# Tuning a minibinder against a Micrococcales Zn-ribbon-like protein

A tryptophan sits on a helix of this binding site, amid threonines, arginines and acidic side chains. It belongs to the target, a conserved Micrococcales protein containing a Zn-ribbon-like motif.

Target sequence, possibly a single domain: MTFEFVAGNLALDFVATVAERRTTAVERVPTPEALARWFADAGVVDAPPPVDDTGHREALRLRETIWQLITTDPGEPLDADAVRRLQRHAAAPLPVAVLATDRAVTTTGDLSGCLAAVARAAVDAFRPENARHLKWCEGTDCTRPFLDASRAFNRRWCGMAGCGDRAKAAAYRARKRTGRGAPQVL

Starting binder sequence: MEYSKENYKIVKAEARQAVKENDDDPELIMLFGYLQHIYLVFIKKGNEEGARRKFGIFIEKFEAWKAKQ

The predicted pose of the binder on its target:
Amino acid sequence: MTFEFVAGNLALDFVATVAERRTTAVERVPTPEALARWFADAGVVDAPPPVDDTGHREALRLRETIWQLITTDPGEPLDADAVRRLQRHAAAPLPVAVLATDRAVTTTGDLSGCLAAVARAAVDAFRPENARHLKWCEGTDCTRPFLDASRAFNRRWCGMAGCGDRAKAAAYRARKRTGRGAPQVL
Amino acid sequence: MEYSKENYKIVKAEARQAVKENDDDPELIMLFGYLQHIYLVFIKKGNEEGARRKFGIFIEKFEAWKAKQ
């Protein structure tokens, strides 16, 4: 399995490890080993950290806590218990990048540090300069969030390989059915 | 339960309480977030048909979770 890192924020990419949350809810990190590999592939640490079953459950609880927080209506206060759960992880030490005299750089940390990195990215996504760019993929049944960093603020999909291609194919089929050449996207 | 703005609020309060009573079960938190996502994407945007369909699916998932307890 190949993970995608397209959200522009580590916490949003972590939320995306469940695909199509409103329908099939496909789990992309179903085991401690898959989760550990996700952290390494995300670049949080150079090698997968040890993860046991308790740690795996805690990581999934943090992921769902972030999901709860980012789906809260901006006009409502955030749930105090959810914020407390997030902040507990955010307070832990981050993984450490160490520079050696031969110019080698290694980044090491345990699961607690990896979860701290995710939690702090979630806090950062709530800063006004980031939060105003939070969008939801327009793909049918897709639940992926992303921060739109495009110059025109016109990004509509989490990625072109998948949701973008499906939308273009649907628009092409709609034009063929109507006999019209008008470009309609979504 | 049929979708309505009032029933949405009732079910949201019930789901929030269920999370608290069940040791912050990740599956329940995911379902709670799903309900909140329905608001952002369908209800707030005035898409009544989409809201009705997705609310029905939420209810099925929530009832399925309850049945496993």
């Amino acid at each position: 399995m190949t993970f995608e890192f397209v959200a522009g924020n580590l916490a949003l990419d972590f939320v995306a490890t469940v695909a199509e949350r409103r329908t099939t809810a496909v789990e992309r990190v179903p085991t401690p080993e898959a989760l550990a590999r996700w952290f390494a592939d995300a670049g949080v640490v150079d090698a997968p950290p040890p993860v046991d079953d308790t740690g795996h459950r805690e990581a999934l609880r943090l992921r769902e806590t972030i999901w709860q927080l980012i789906t809260t209506d901006p006009g409502e206060p955030l749930d105090a218990d959810a914020v407390r759960r997030l902040q507990r992880h955010a307070a832990a030490p981050l993984p450490v990048a160490v520079l050696a005299t031969d110019r080698a750089v290694t980044t090491t940390g345990d699961l607690s540090g990896c979860l701290a990195a995710v939690a702090r990215a979630a806090v950062d996504a709530f800063r006004p300069e980031n939060a105003r760019h939070l969008k939801w993929c327009e793909g049918t049944d897709c639940t992926r969030p992303f921060l739109d960093a495009s110059r025109a603020f016109n990004r509509r999909w989490c990625g072109m390989a998948g949701c973008g291609d499906r939308a273009k194919a649907a628009a092409y089929r709609a034009r063929k059915r109507t006999g019209r050449g008008a470009p309609q996207v979504l | 339960m049929e979708y309505s703005k009032e029933n949405y609020k009732i079910v949201k309060a019930e789901a929030r309480q269920a999370v608290k009573e069940n040791d912050d079960d990740p599956e329940l938190i995911m379902l709670f977030g799903y309900l909140q996502h329905i608001y952002l994407v369908f209800i707030k945007k005035g898409n009544e048909e989409g809201a009705r369909r997705k609310f029905g699916i939420f209810i099925e998932k929530f009832e399925a979770w309850k049945a496993k307890q």

The binder has 69 residues in three helices, and helix 2 lies against that tryptophan, the target's Trp67. All structures and binding outcomes here are computational estimates, and none has been measured.

## 1. L40D

L40D is predicted to be very harmful compared with the start. The binder's Leu40, on helix 2, rests against target Thr71, Asp73 and Trp136. With aspartate there is no reliable bound model, plausibly because a negative charge replaces hydrophobic surface right beside Asp73.

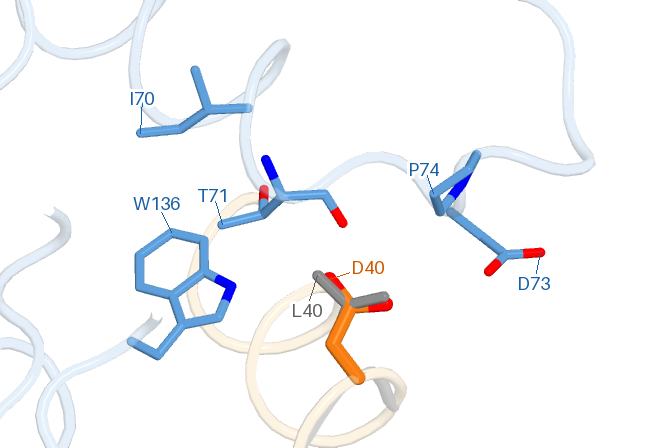
L40D overlaid on the earlier pose, with the old side chain gray, the new one orange, and target Thr71, Asp73 and Trp136 blue. Here and below, any dashes link polar atoms that lie close in one sampled model; the discussion ignores those that don't recur across predictions.

## 2. M30R

M30R is expected to leave affinity about unchanged. Like methionine, arginine at this helix 2 position lies against target Glu64, and it adds a salt bridge there and contact with Val18. Nearby positive charges on target Arg21 and Arg63 may cancel the benefit, as may binder Asp24 losing its links to target Arg61 and Arg85. Met30 stays.

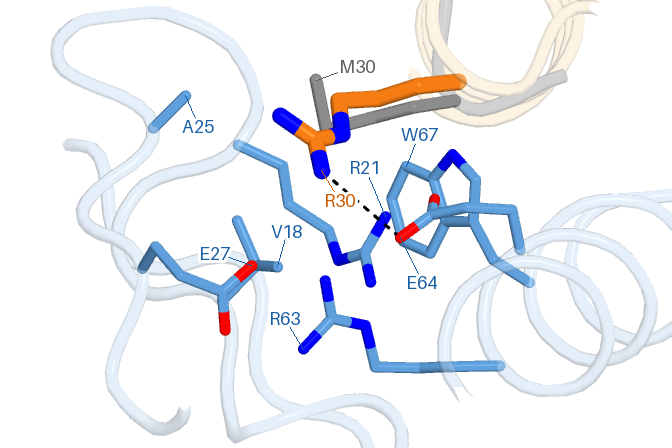
M30R among target Val18, Arg21, Arg63, Glu64 and Trp67.

## 3. L40N

The L40N design is expected to be a much weaker binder than the start. Asparagine hydrogen-bonds to the backbone of target Thr71 but gives up leucine's packing. Since it is neutral, losing hydrophobic contact here seems costly even without charge repulsion.

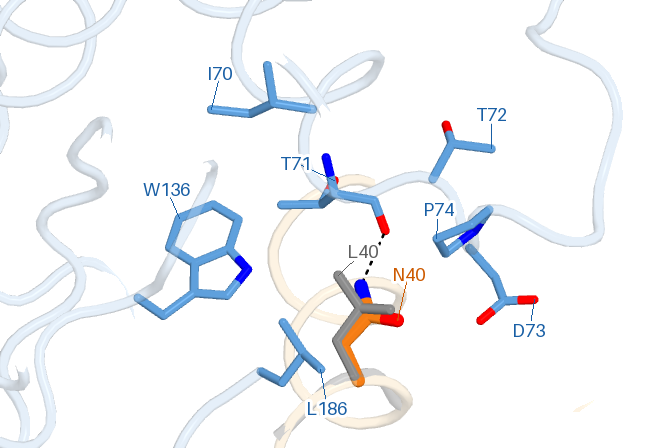
L40N beside target Thr71, Thr72, Asp73 and Trp136.

## 4. G33P

G33P is expected to reduce affinity sharply. The binder's Gly33 only grazes target Trp67, Gln68 and Thr71, and the proline design cannot be placed with confidence. Proline probably distorts helix 2 and adds bulk where the two proteins come close.

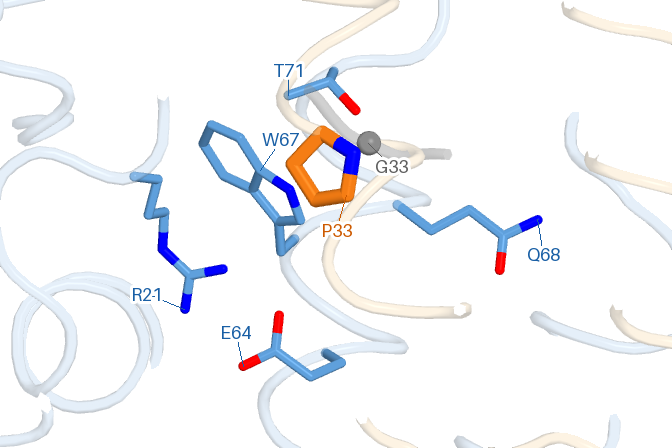
G33P overlaid on the earlier pose, near target Trp67, Gln68 and Thr71.

## 5. Q36Y

With Q36Y, a far weaker binder is expected. Gln36, on the binder's helix 2, hydrogen-bonds to target Thr71 and the Gln68 backbone while also packing against Thr71. Tyrosine yields no convincing complex, presumably because its rigid ring cannot reproduce the amide's bonding geometry.

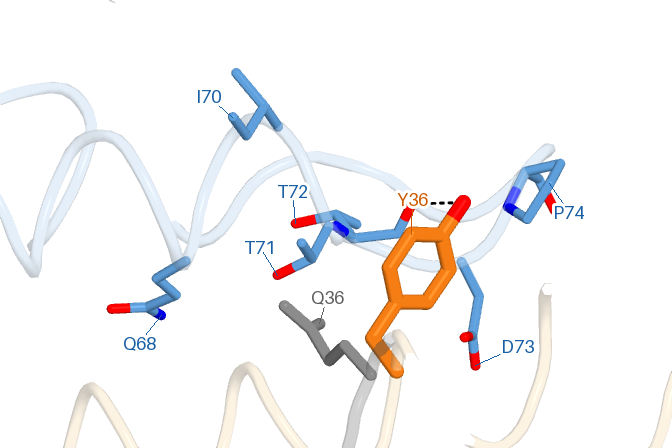
Q36Y with target Gln68, Thr71 and Thr72.

## 6. L40F

L40F is predicted to be strongly harmful. The ring touches target Thr71, Thr72 and Pro74 but loses Asp73 and Trp136, and binder Tyr39 and Lys44 also let go of Asp73. Hydrophobicity alone apparently falls short here, and leucine's size and shape seem to matter too.

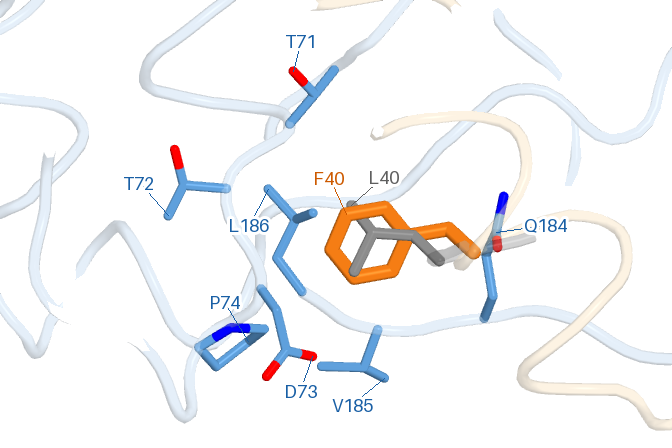
L40F near target Thr71, Thr72, Asp73 and Pro74.

## 7. Y39Q

The Y39Q mutation is predicted to be harmless. Tyr39 on the binder's helix 2 leans on target Asp73, which glutamine hardly reaches. Binder Leu40 also slips off Asp73, while binder Lys20 gains a salt bridge to target Asp81. The ring looks dispensable, but the mutation is not kept.

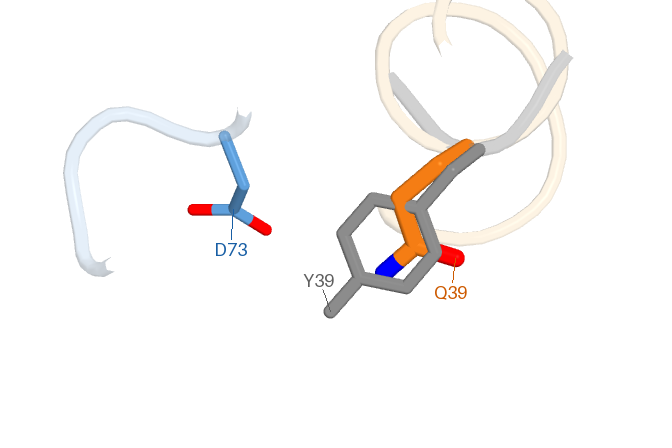
Y39Q next to target Asp73.

## 8. Q36S

Q36S is expected to reduce affinity greatly. No dependable complex emerges, and serine is probably too short to span target Gln68 and Thr71 as glutamine does. Together with Q36Y, this suggests that the position needs both the reach and the amide of glutamine.

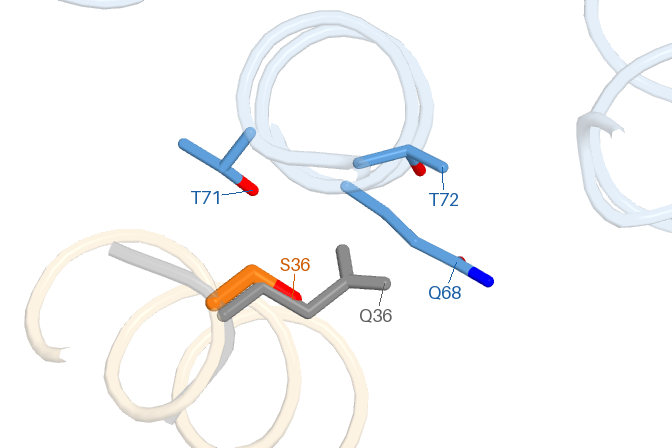
Q36S facing target Gln68, Thr71 and Thr72.

## 9. F32Y

For F32Y, the predicted effect is neutral. Either ring on the binder's helix 2 lies against target Gln68, and the added hydroxyl finds no new partner. The start remains the best design so far.

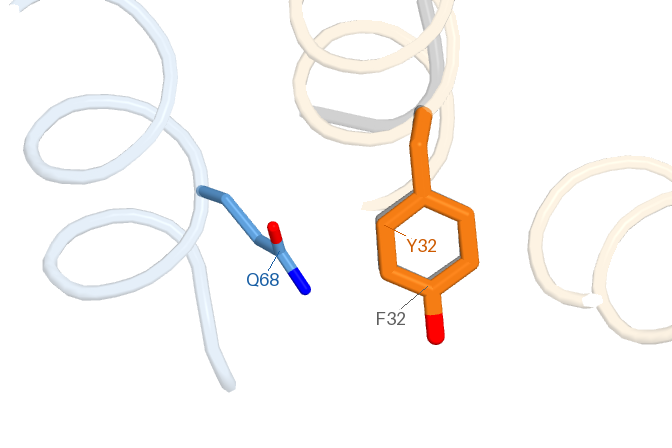
F32Y alongside target Gln68.

## 10. A15V

A15V is predicted to be helpful. Neither alanine nor valine at this helix 1 position makes steady contact with the target, but the backbone of binder Gly33 gains a hydrogen bond to target Thr71. The larger side chain may adjust the binder's internal packing and so seat helix 2 better. Val15 is carried forward.

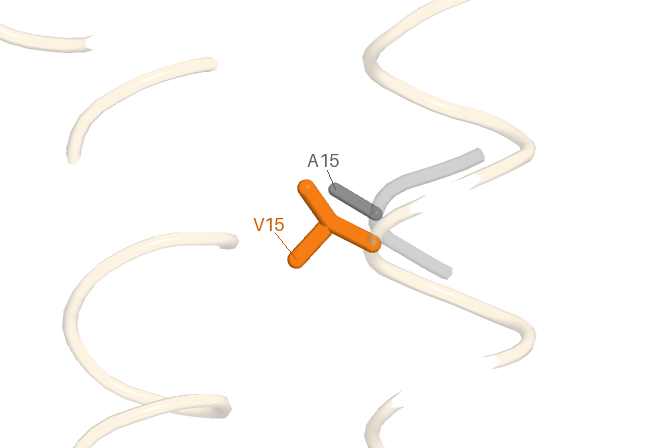
A15V, with no target residue close enough to draw.

## 11. P26Y

Added to the A15V design, P26Y is predicted to be harmless. Pro26, early in the binder's helix 2, touches target Arg57, Leu60 and Arg61, and tyrosine exchanges Arg57 for Glu64. Binder Asp23 gains a salt bridge to Arg61, while Asp24 loses its hold on target Arg61 and Arg85. The changes seem to balance, and Pro26 stays.

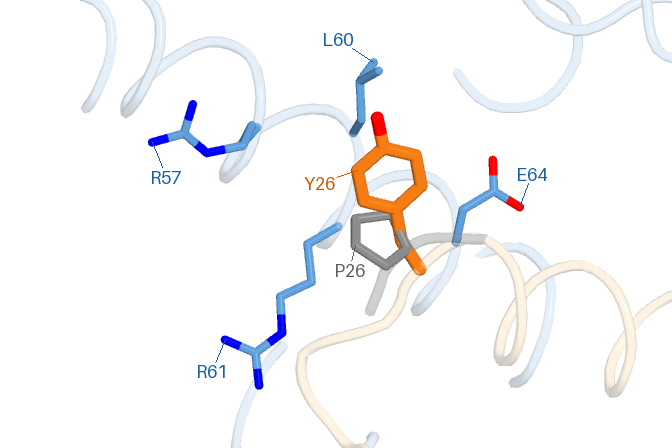
P26Y with target Arg57, Leu60, Arg61 and Glu64.

## 12. M30R with Val15

On the A15V background, M30R is expected to reduce affinity. Arginine keeps methionine's packing against target Glu64 and its main-chain hydrogen bond to Trp67, but the salt bridge from design 2 is absent. The contacts do not clearly explain the drop. A mutation's effect can evidently depend on its background.

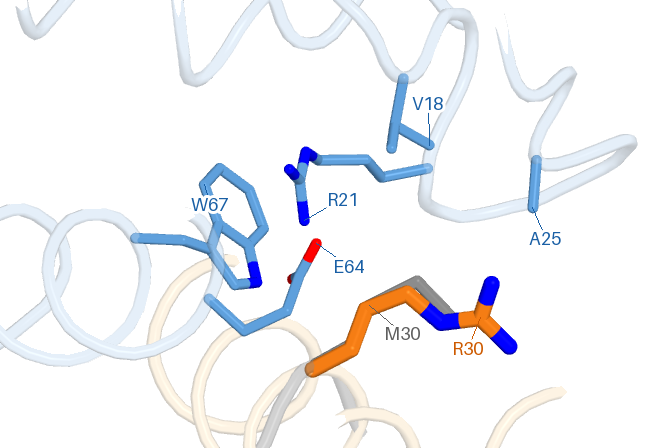
M30R near target Arg21, Glu64 and Trp67.

## 13. M30D

M30D is predicted to be severely harmful. The design has no trustworthy bound arrangement. Methionine lies against target Glu64, so a short acidic replacement would probably both lose that packing and repel the glutamate.

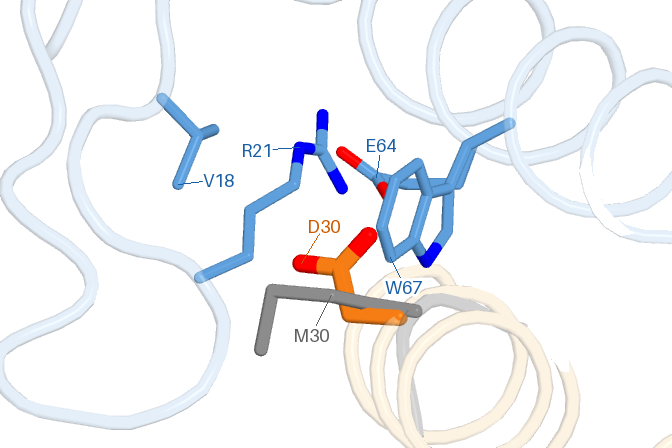
M30D overlaid on the earlier pose, near target Arg21, Glu64 and Trp67.

## 14. G33H

A much weaker binder is expected from G33H. In the best design so far, the Gly33 backbone hydrogen-bonds to target Thr71, whereas the histidine design cannot be positioned reliably. Given the similar result with proline, the simplest inference is that there is little room for a side chain.

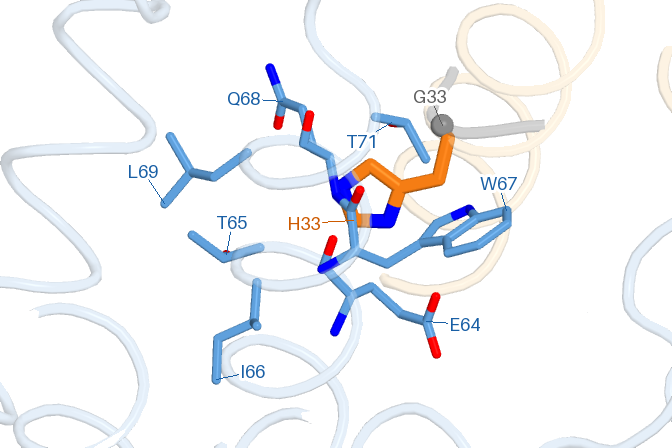
G33H overlaid on the earlier pose, by target Glu64, Trp67, Gln68 and Thr71.

## 15. V19F

V19F is expected to reduce affinity substantially. Val19, on the binder's helix 1, only brushes target Arg85, yet phenylalanine leaves no credible complex. That faint contact explains little, though the ring might crowd the target or the binder's own helices.

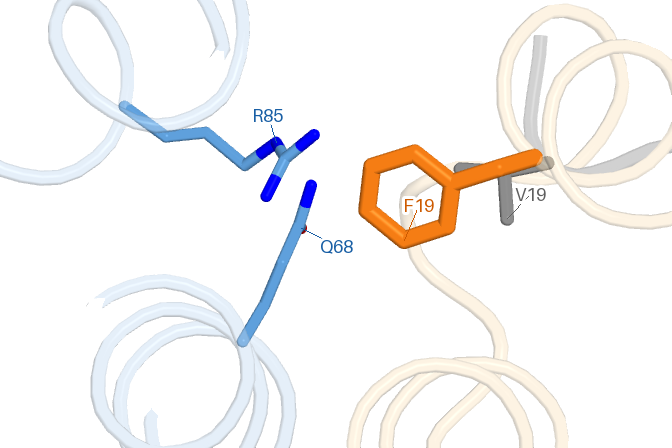
V19F overlaid on the earlier pose, near target Gln68 and Arg85.

## 16. K54E

K54E is expected to enhance affinity greatly. Lys54, on the binder's helix 3, pairs with target Asp141 but also sits near the positive Arg22. Glutamate trades that pairing for a salt bridge with Arg22, likely turning repulsion into attraction.

Elsewhere, binder Asp25 pairs with target Arg57 and binder Ile29 reaches target Arg85, while contacts with target Leu60 and Thr23 lapse. The best design so far now carries A15V and K54E.

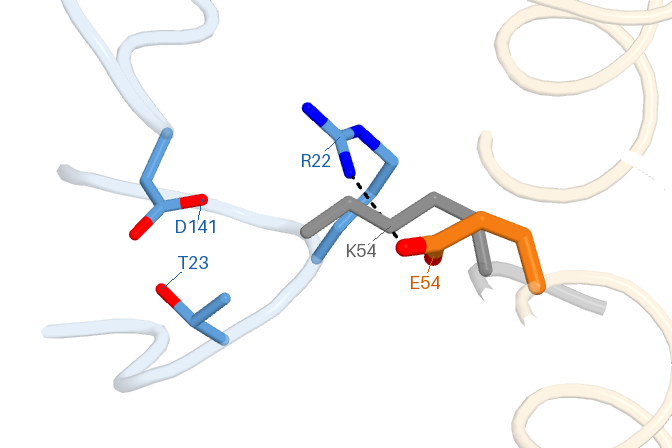
K54E with target Arg22, Thr23 and Asp141.

## 17. M30H and V41E

Together, M30H and V41E on helix 2 are predicted to be helpful. His30 preserves methionine's contacts with target Glu64 and Trp67, and adds packing and a hydrogen bond with Arg21. A mostly neutral, polar ring may suit this spot between opposite charges.

Glu41 just skims target Trp136, where valine had no steady contact, and the contacts with target Leu60 and Thr23 return. Neither mutation is tested alone, so neither can take the credit. Both are kept.

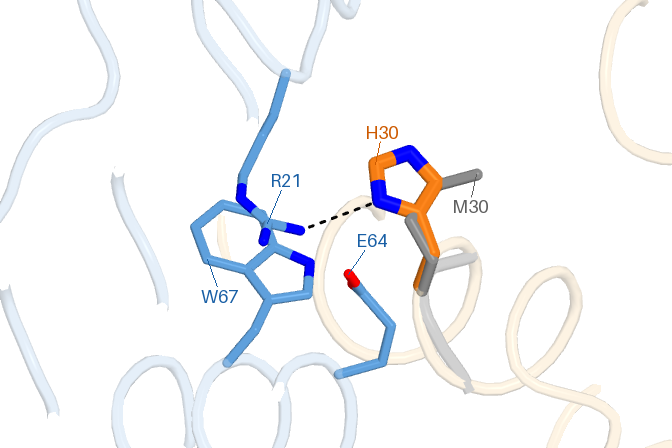
M30H among target Arg21, Glu64 and Trp67.

## 18. H37Q

H37Q is expected to give a weaker binder than design 17. His37, on the binder's helix 2, nestles among target Arg22, Trp67, Thr71, Trp136 and Thr143. Glutamine retains the hydrogen bond to Arg22 but no longer packs against Arg22 or Trp136, suggesting that the flat ring matters. The binder also loses its Glu54 salt bridge, His30 backbone hydrogen bond and Ile29 contact with target Gln68. His37 stays.

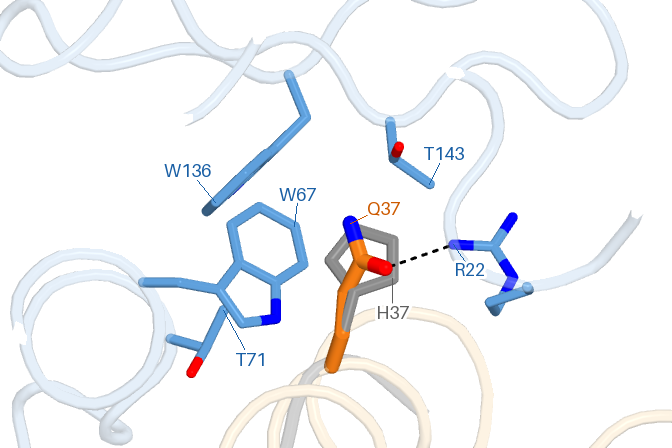
H37Q surrounded by target Arg22, Trp67, Thr71, Trp136 and Thr143.

## What this target wants

The best design overall is design 17, carrying A15V, M30H, V41E and K54E. It is expected to be a much stronger binder than the start.

Final sequence: MEYSKENYKIVKAEVRQAVKENDDDPELIHLFGYLQHIYLEFIKKGNEEGARREFGIFIEKFEAWKAKQ

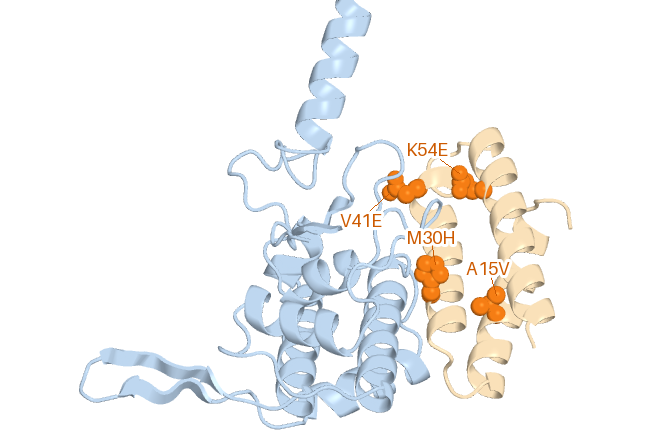
The final complex, with the target pale blue, the binder pale orange and the side chains changed from the start as orange spheres.

The predictions favor a binder whose helix 2 fits closely against target Trp67, Gln68 and Thr71. That face is best served by glycine at 33 for clearance, glutamine at 36 for hydrogen bonds, histidine at 37 for ring packing and leucine at 40 for a compact hydrophobic fit. Around it, they favor glutamate at 54 opposite target Arg22, valine at 15, and histidine at 30 together with glutamate at 41. Binder positions 26, 32 and 39 tolerate the replacements tried.

The same predictions argue against bulk at binder positions 19 and 33, charge at 30 (especially negative), a shorter or aromatic side chain at 36, and a polar or aromatic one at 40.